Target, a polyketide cyclase from an Acidimicrobiia bacterium: MHQLTEIRLVKASLDEAFEYTADFTNIEEWDPGVAKSARSDAGELGVGSTFDLMVKFGPRESPMTYTITNFEPPNRVVLEGRGSTLVAIDDIRFAAVEGGTEIRYVADLHFKGFMRLVAPFIGSSLDKVGKKALDGLSGQLGVA

Starting minibinder, 64 residues: DELAEILEGGGDVDEEVLELVLERMTEPQFREFLGLDMSDEEYRRIYRAMRRHIRRILRARRRQ

Modelled complex:
Amino acid sequence: MHQLTEIRLVKASLDEAFEYTADFTNIEEWDPGVAKSARSDAGELGVGSTFDLMVKFGPRESPMTYTITNFEPPNRVVLEGRGSTLVAIDDIRFAAVEGGTEIRYVADLHFKGFMRLVAPFIGSSLDKVGKKALDGLSGQLGVA
Amino acid sequence: DELAEILEGGGDVDEEVLELVLERMTEPQFREFLGLDMSDEEYRRIYRAMRRHIRRILRARRRQ
């Protein structure tokens, strides 16, 4: 398991930051590692909402399905993403601060198959991917 | 092909798979599979480290 932690301050209000981030269809706009995201269920956003993603691995793309497993607007959403080589648990917390919102994004990465042999060696590269994603999210919500 | 399926799958990595990776996977194939933003030297170092780790696993199994 490899854990990524990123903290960003954004200009968006608490409700705006939560609503934008919790709707994981928006991840196409902010995470350069995601080629596509689409809602795969219907109804109000909440626990059980699902998103079908296409995630980039260099020239290759791989499907992952993300599901909201905890939904506490406007302060927290947890999503679990599952693919052939990876389970990701994204625990995303929001707090109002002076001038906007603090976002604390924690991702736990659990690799499967052959990737388990490789994972111990690529932690710094995974950290870079996480930083780029959160730079993108901050860009969408207004860098503070 | 068989190597690509192994690398992209989530299945068990047994002795036969490990031997296939040592025999067939080149450093350029490893780079293409990972698709991470790393230098050539970093890729080579990780590729060699992975191969050493696989050899260690296989040696441990032979002692069993």

The target site is largely helical, with a hydrophobic surface formed by F114, M115, L117, V118, F121 and I122. Around it lie the segment from F57 to R60, a loop bearing S84, and the polar residues S125 and K132. All structures and outcomes here come from computation, and no affinity has been measured.

Each design is compared with the baseline, the best sequence so far. Substitutions are always in the binder.

## Design 1: positions 6 and 36

I6->G removes a side chain that grazes target F114, and L36->H replaces a loop leucine lying against target I122 and S125. The pair is predicted to weaken binding greatly. No reliable pose emerges. Glycine may loosen the first helix, and polar histidine may suit I122 poorly.

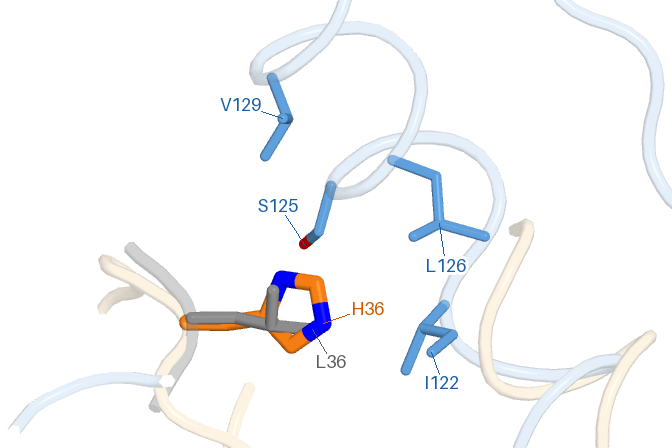
L36->H laid onto the earlier pose near target I122, S125, L126 and V129, with the old side chain gray, the new one orange and target residues blue. Each close-up shows one of several predicted models, with close polar atoms joined by dashes; the text follows the consensus of the predictions, so the two can differ.

## Design 2: positions 11 and 33

G11->T alters a loop residue that brushes target G113. F33->K replaces a ring that rests against target R60, F114 and M115, while its backbone hydrogen-bonds to R60. Predicted affinity decreases sharply. The binder cannot be placed with confidence, plausibly because lysine brings positive charge toward an arginine and gives up aromatic packing.

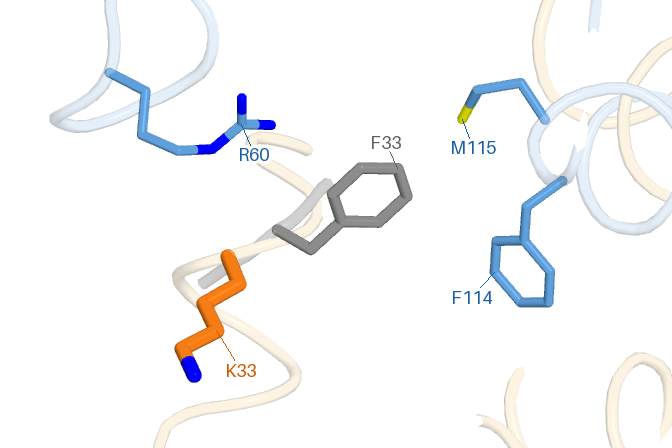
F33->K laid onto the earlier pose, beside target R60, F114 and M115.

## Design 3: positions 25 and 33

M25->W enlarges a residue touching target F114, and F33->D replaces the ring beside R60, F114 and M115. This is a much poorer predicted binder. Its pose is uncertain. Aspartate could in principle pair with R60, but probably cannot cover the hydrophobic neighbours; tryptophan may also crowd F114.

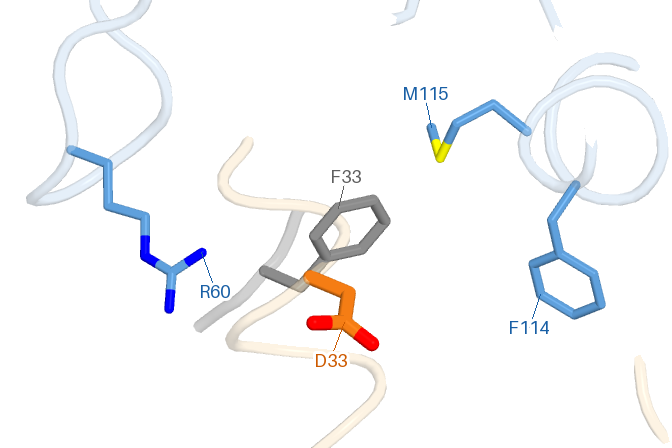
F33->D with target R60, F114 and M115.

## Design 4: positions 33 and 36

F33->V shrinks the residue against target R60, F114 and M115, while L36->D puts a charge where leucine meets I122 and S125. The design ranks far worse. It docks differently, with V33 touching target R116 and hydrogen-bonding to it through the backbone, and D36 making no lasting contact. Losing both large nonpolar side chains likely undermines the original arrangement.

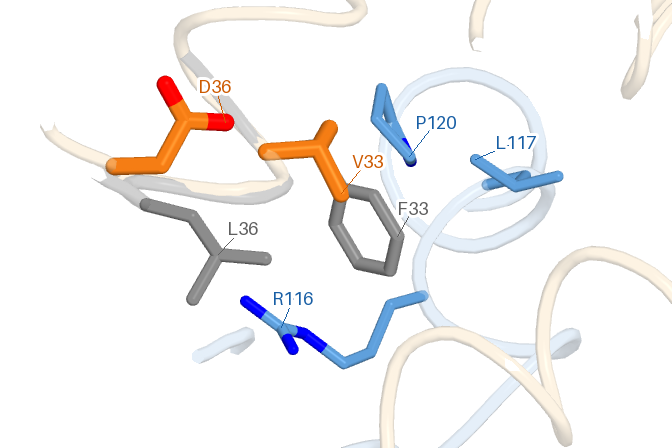
F33->V and L36->D near target R116, L117 and P120, with the old binder laid onto the new pose.

## Design 5: positions 11 and 36

G11->F and L36->Y introduce rings at the glycine skirting target G113 and the leucine contacting I122 and S125. The result is expected to be a much weaker binder. No dependable pose is found, and either loop may be unable to house the added bulk.

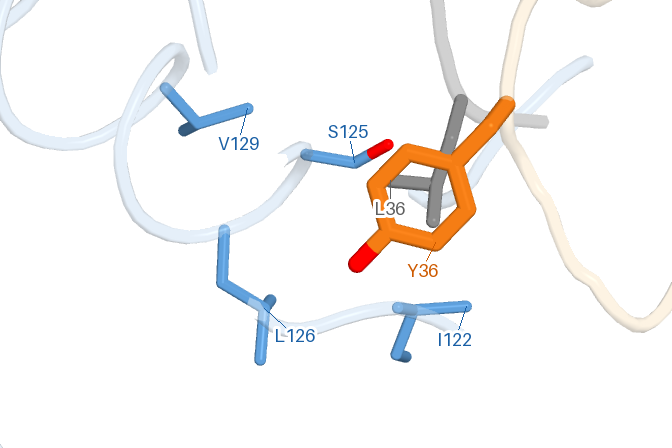
L36->Y with target I122, S125, L126 and V129.

## Design 6: positions 11 and 33

G11->Y changes the glycine near target G113, and F33->Q replaces the ring against R60, F114 and M115. Predicted affinity falls steeply. The placement is again unresolved. Glutamine is neutral, so charge alone seems an insufficient explanation at position 33, although losing G11 could also be responsible.

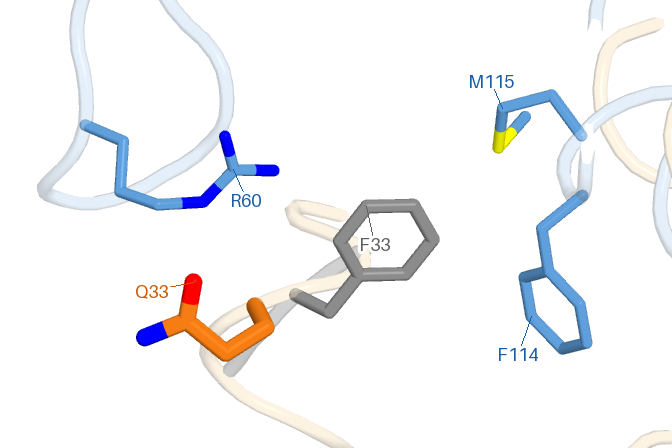
F33->Q laid onto the earlier pose, beside target R60, F114 and M115.

## Design 7: positions 13 and 21

V13->L lengthens a loop residue touching target G113 and F114, and V21->I lengthens a helix residue that also meets F114. Together they are predicted to strengthen binding, and both enter the baseline. L13 keeps its partners and reaches target L117, I21 stays on F114, and binder F30 gains contact with F114. Slightly larger aliphatic groups probably enclose that ring more fully, though their separate contributions are unknown.

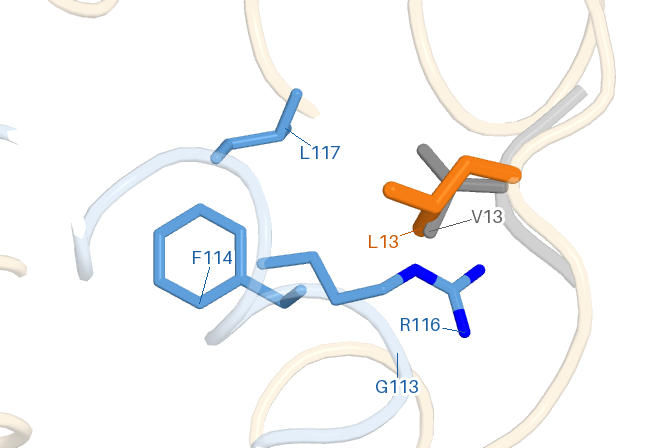
V13->L with target G113, F114, R116 and L117.

## Design 8: positions 9 and 10

G9->N alters a glycine passing lightly over target S84, T85 and K112 to F114. G10->T alters its neighbour, which shares a backbone hydrogen bond with S84. The design ranks far below the baseline. N9 has no persistent contact and T10 only skims G113, although binder M50 gains target V118. Glycine permits backbone angles that other residues disfavor, and this loop may need them to reach S84.

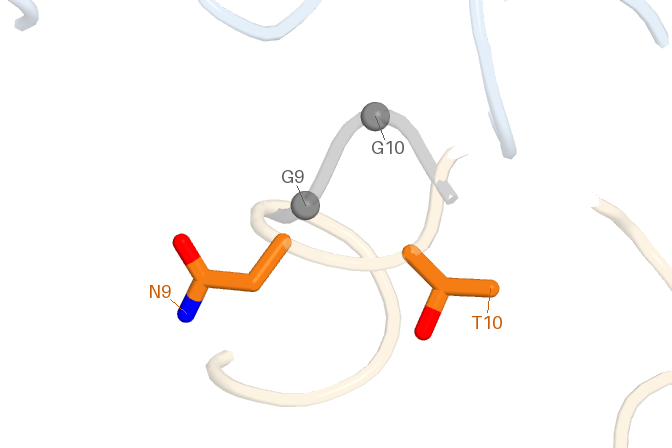
G9->N and G10->T, with the old binder laid onto the new pose.

## Design 9: positions 9 and 36

G9->F adds a ring to the glycine near target S84 and G113, and L36->V shortens the leucine against I122. Predicted affinity drops a long way. F9 merely grazes G113 and V36 grazes S125, while binder L34 picks up I122. G10 loses its bond to S84 and L13 loses F114, suggesting that the glycine loop is displaced.

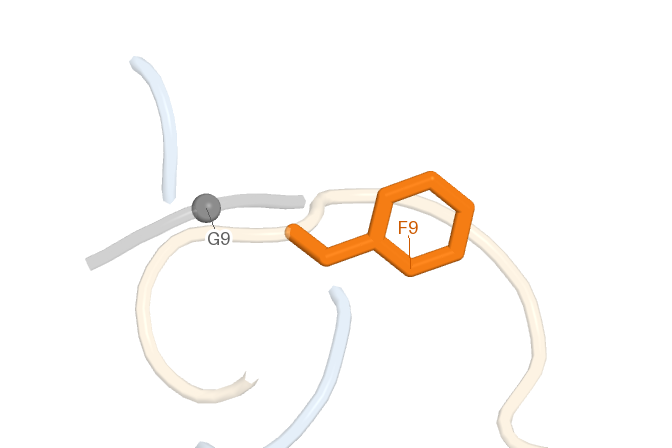
The G9->F substitution in the binder.

## Design 10: positions 13 and 46

L13->V restores the starting residue where leucine touches target G113, F114 and L117. I46->V trims a contact with F121 and I122. Predicted affinity is essentially unchanged, and the baseline stays. V13 retains only G113, whereas V46 keeps both partners. Either the two effects offset each other or both positions tolerate valine.

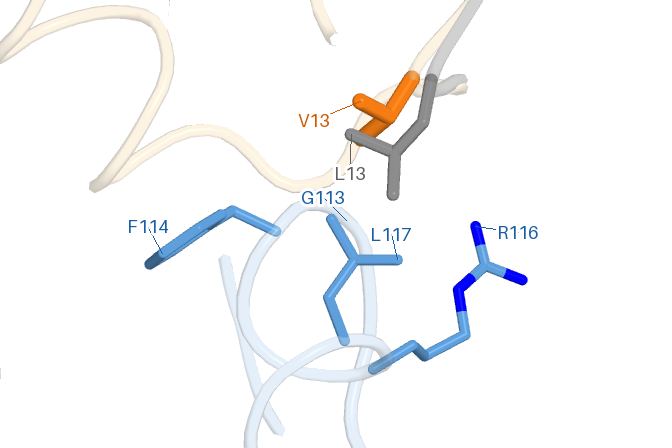
L13->V with target G113, F114, R116 and L117.

## Design 11: positions 32 and 34

E32->Y replaces a glutamate loosely adjoining target F57, P59 and R60, and L34->R replaces a leucine on M115 and V118. The combination is predicted to weaken binding. Y32 lies against G58, P59 and F114 and forms a backbone bond with G58, and binder M50 gains L117. However, R34 finds no stable partner and F33 loses R60. The gains apparently do not repay putting a charge at a hydrophobic contact.

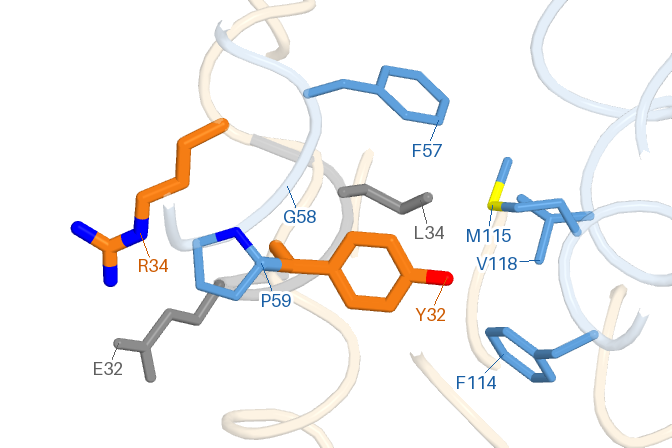
E32->Y and L34->R with target F57, G58, P59, F114, M115 and V118.

## Design 12: positions 7 and 13

L7->A shortens a contact with target F114, and L13->G removes the side chain meeting G113, F114 and L117. This is a far poorer predicted binder. A7 still touches F114, but G13 disengages, and both E8 and G10 lose their backbone bonds to target S84. The leucines may brace the intervening loop.

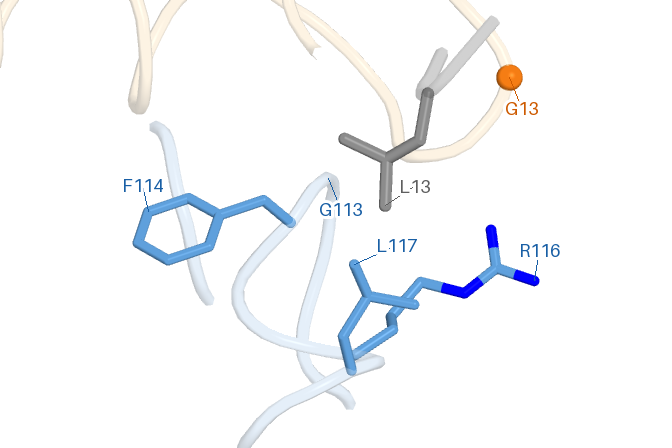
L13->G with target G113, F114, R116 and L117.

## Design 13: positions 9 and 10

G9->A and G10->S add small side chains to the glycine skimming target S84 and G113 and to the one bonded to S84. The design ranks worse. A9 keeps most of the light contacts and binder E32 gains P59, but S10 touches S84 without the backbone bond. The decline is milder than in design 8, consistent with a loop that copes better with small groups yet prefers glycine.

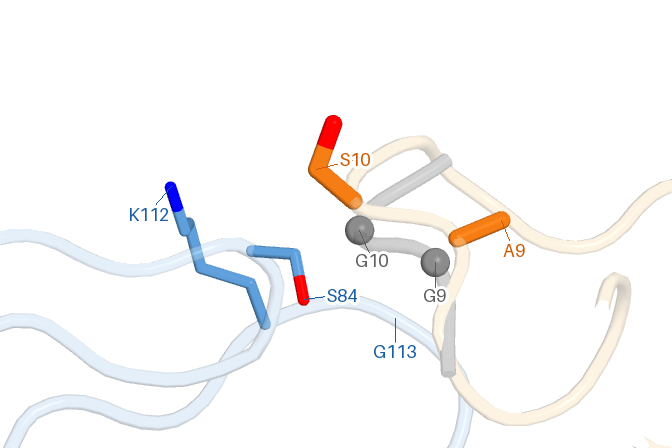
G9->A and G10->S with target S84, K112 and G113.

## Design 14: positions 33 and 34

F33->E and L34->I change adjacent residues that together cover target R60, F114, M115 and V118. A much weaker binder is expected. There is no trustworthy pose. Glutamate is probably a poor match for the nonpolar surface, and the altered branching of isoleucine may add to the cost.

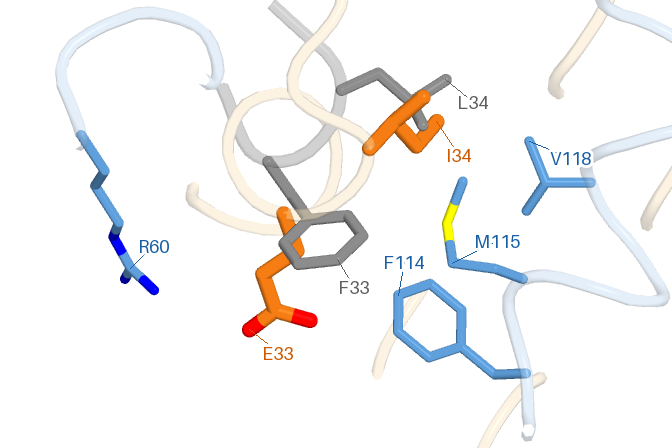
F33->E and L34->I with target R60, F114, M115 and V118.

## Design 15: positions 9 and 18

G9->T changes the glycine running past target S84 and G113, and L18->Q replaces a leucine against L117. Predicted affinity decreases greatly. T9 preserves most of the glancing contacts, while Q18 no longer engages the target. Lost hydrophobic contact and strain in the loop are both plausible causes.

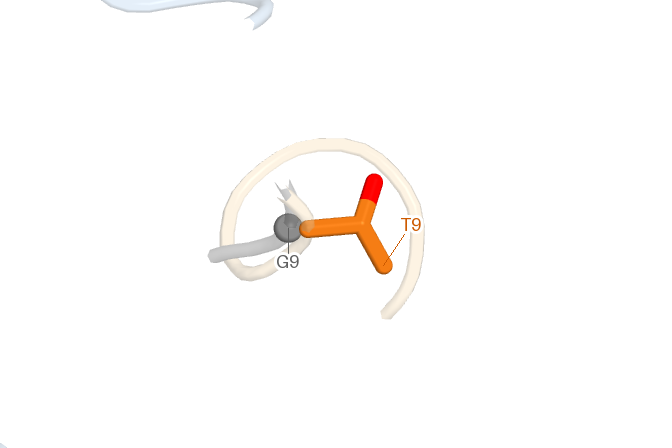
The G9->T substitution in the binder.

## Design 16: positions 34 and 54

L34->W enlarges the residue on target M115 and V118, and I54->L reshapes one on L117. The variant ranks far worse. Both keep their partners and W34 also reaches F57, but F33 loses its backbone bond to R60. The bulky indole may push its neighbour out of position, so wider contact need not mean a better fit.

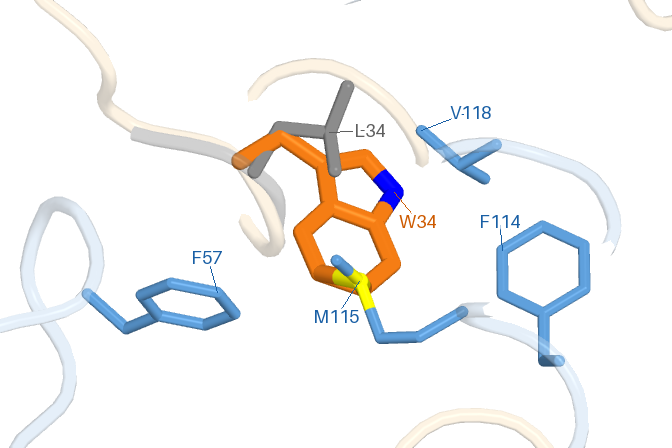
L34->W with target F57, F114, M115 and V118.

## Design 17: positions 17 and 46

V17->A changes a helix residue with no regular target contact, and I46->V shortens the one against F121 and I122. The pair is expected to give a stronger binder, and both substitutions join the baseline. A17 remains clear of the target, V46 keeps its partners, and L13 loses L117. These contacts do not explain the gain. Alanine favors helices more than valine does and may help the fold, but it is not tested alone.

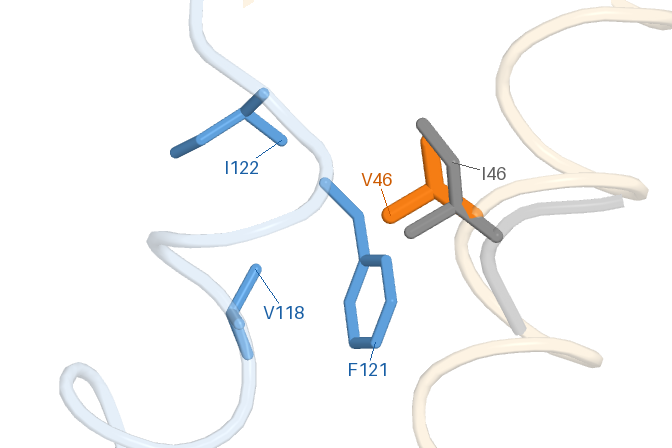
I46->V with target V118, F121 and I122.

## Design 18: positions 33 and 38

F33->L replaces the ring against target R60, F114 and M115, and M38->F changes a loop residue touching S125. Binding is predicted to weaken greatly. L33 retains only F114, while F38 adds I122 and binder E8 forms a salt bridge with R60. The G35 backbone bond to target G58 and the D37 salt bridge to K132 both disappear. Hydrophobicity alone seems insufficient at position 33, though F38 may itself distort the loop.

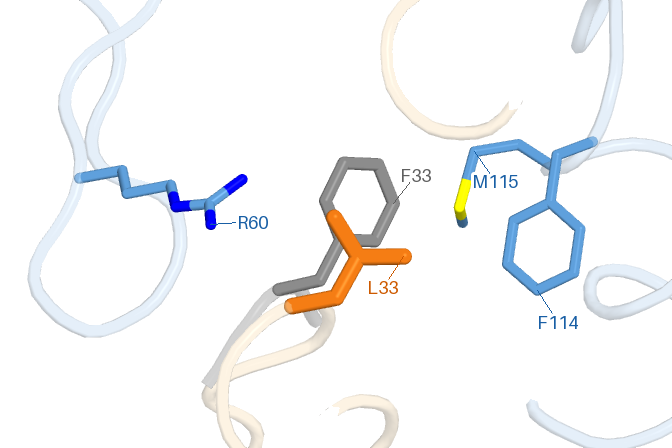
F33->L with target R60, F114 and M115.

## The resulting complex

Design 17 is the best overall, carrying V13->L, V17->A, V21->I and I46->V. It ranks far better than the starting binder, and its interface is modelled with confidence.

Final sequence: DELAEILEGGGDLDEEALELILERMTEPQFREFLGLDMSDEEYRRVYRAMRRHIRRILRARRRQ

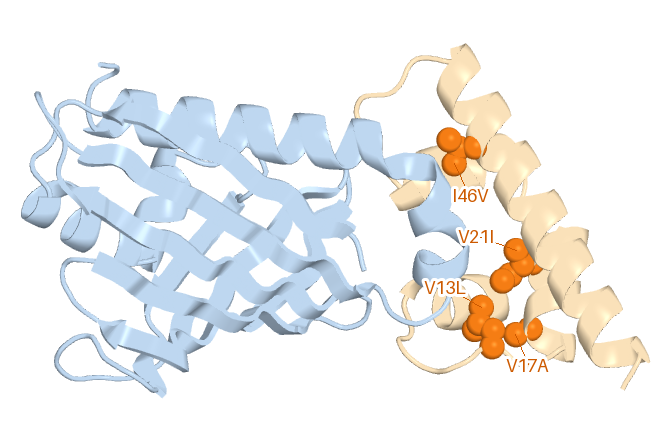
The final complex, with the target pale blue, the binder pale orange and side chains that differ from the start as orange spheres.

The predictions favor a nonpolar enclosure for target F114, supplied by binder L7, L13, I21, M25, F30, F33 and M50. Beside it, they favor phenylalanine at 33 against R60 and M115, leucine at 34 against M115 and V118, and leucine at 36 against I122. Valine or isoleucine serves at 46, while binder A49, H53 and I54 extend the coverage over F121 and L117.

Polar contacts secure the margins. Binder E8 and G10 bond through the backbone to target S84, F33 to R60, G35 to G58 and D37 to K128, while D12 and D37 form salt bridges with R116 and K132.

Because substitutions come in pairs, individual preferences remain inferences. Taken together, the predictions favor keeping glycine at 9 to 11 and making modest aliphatic adjustments around the hydrophobic surface. They disfavor replacing F33, placing polar or bulky groups at 34 and 36, and stripping away the side chains that surround target F114.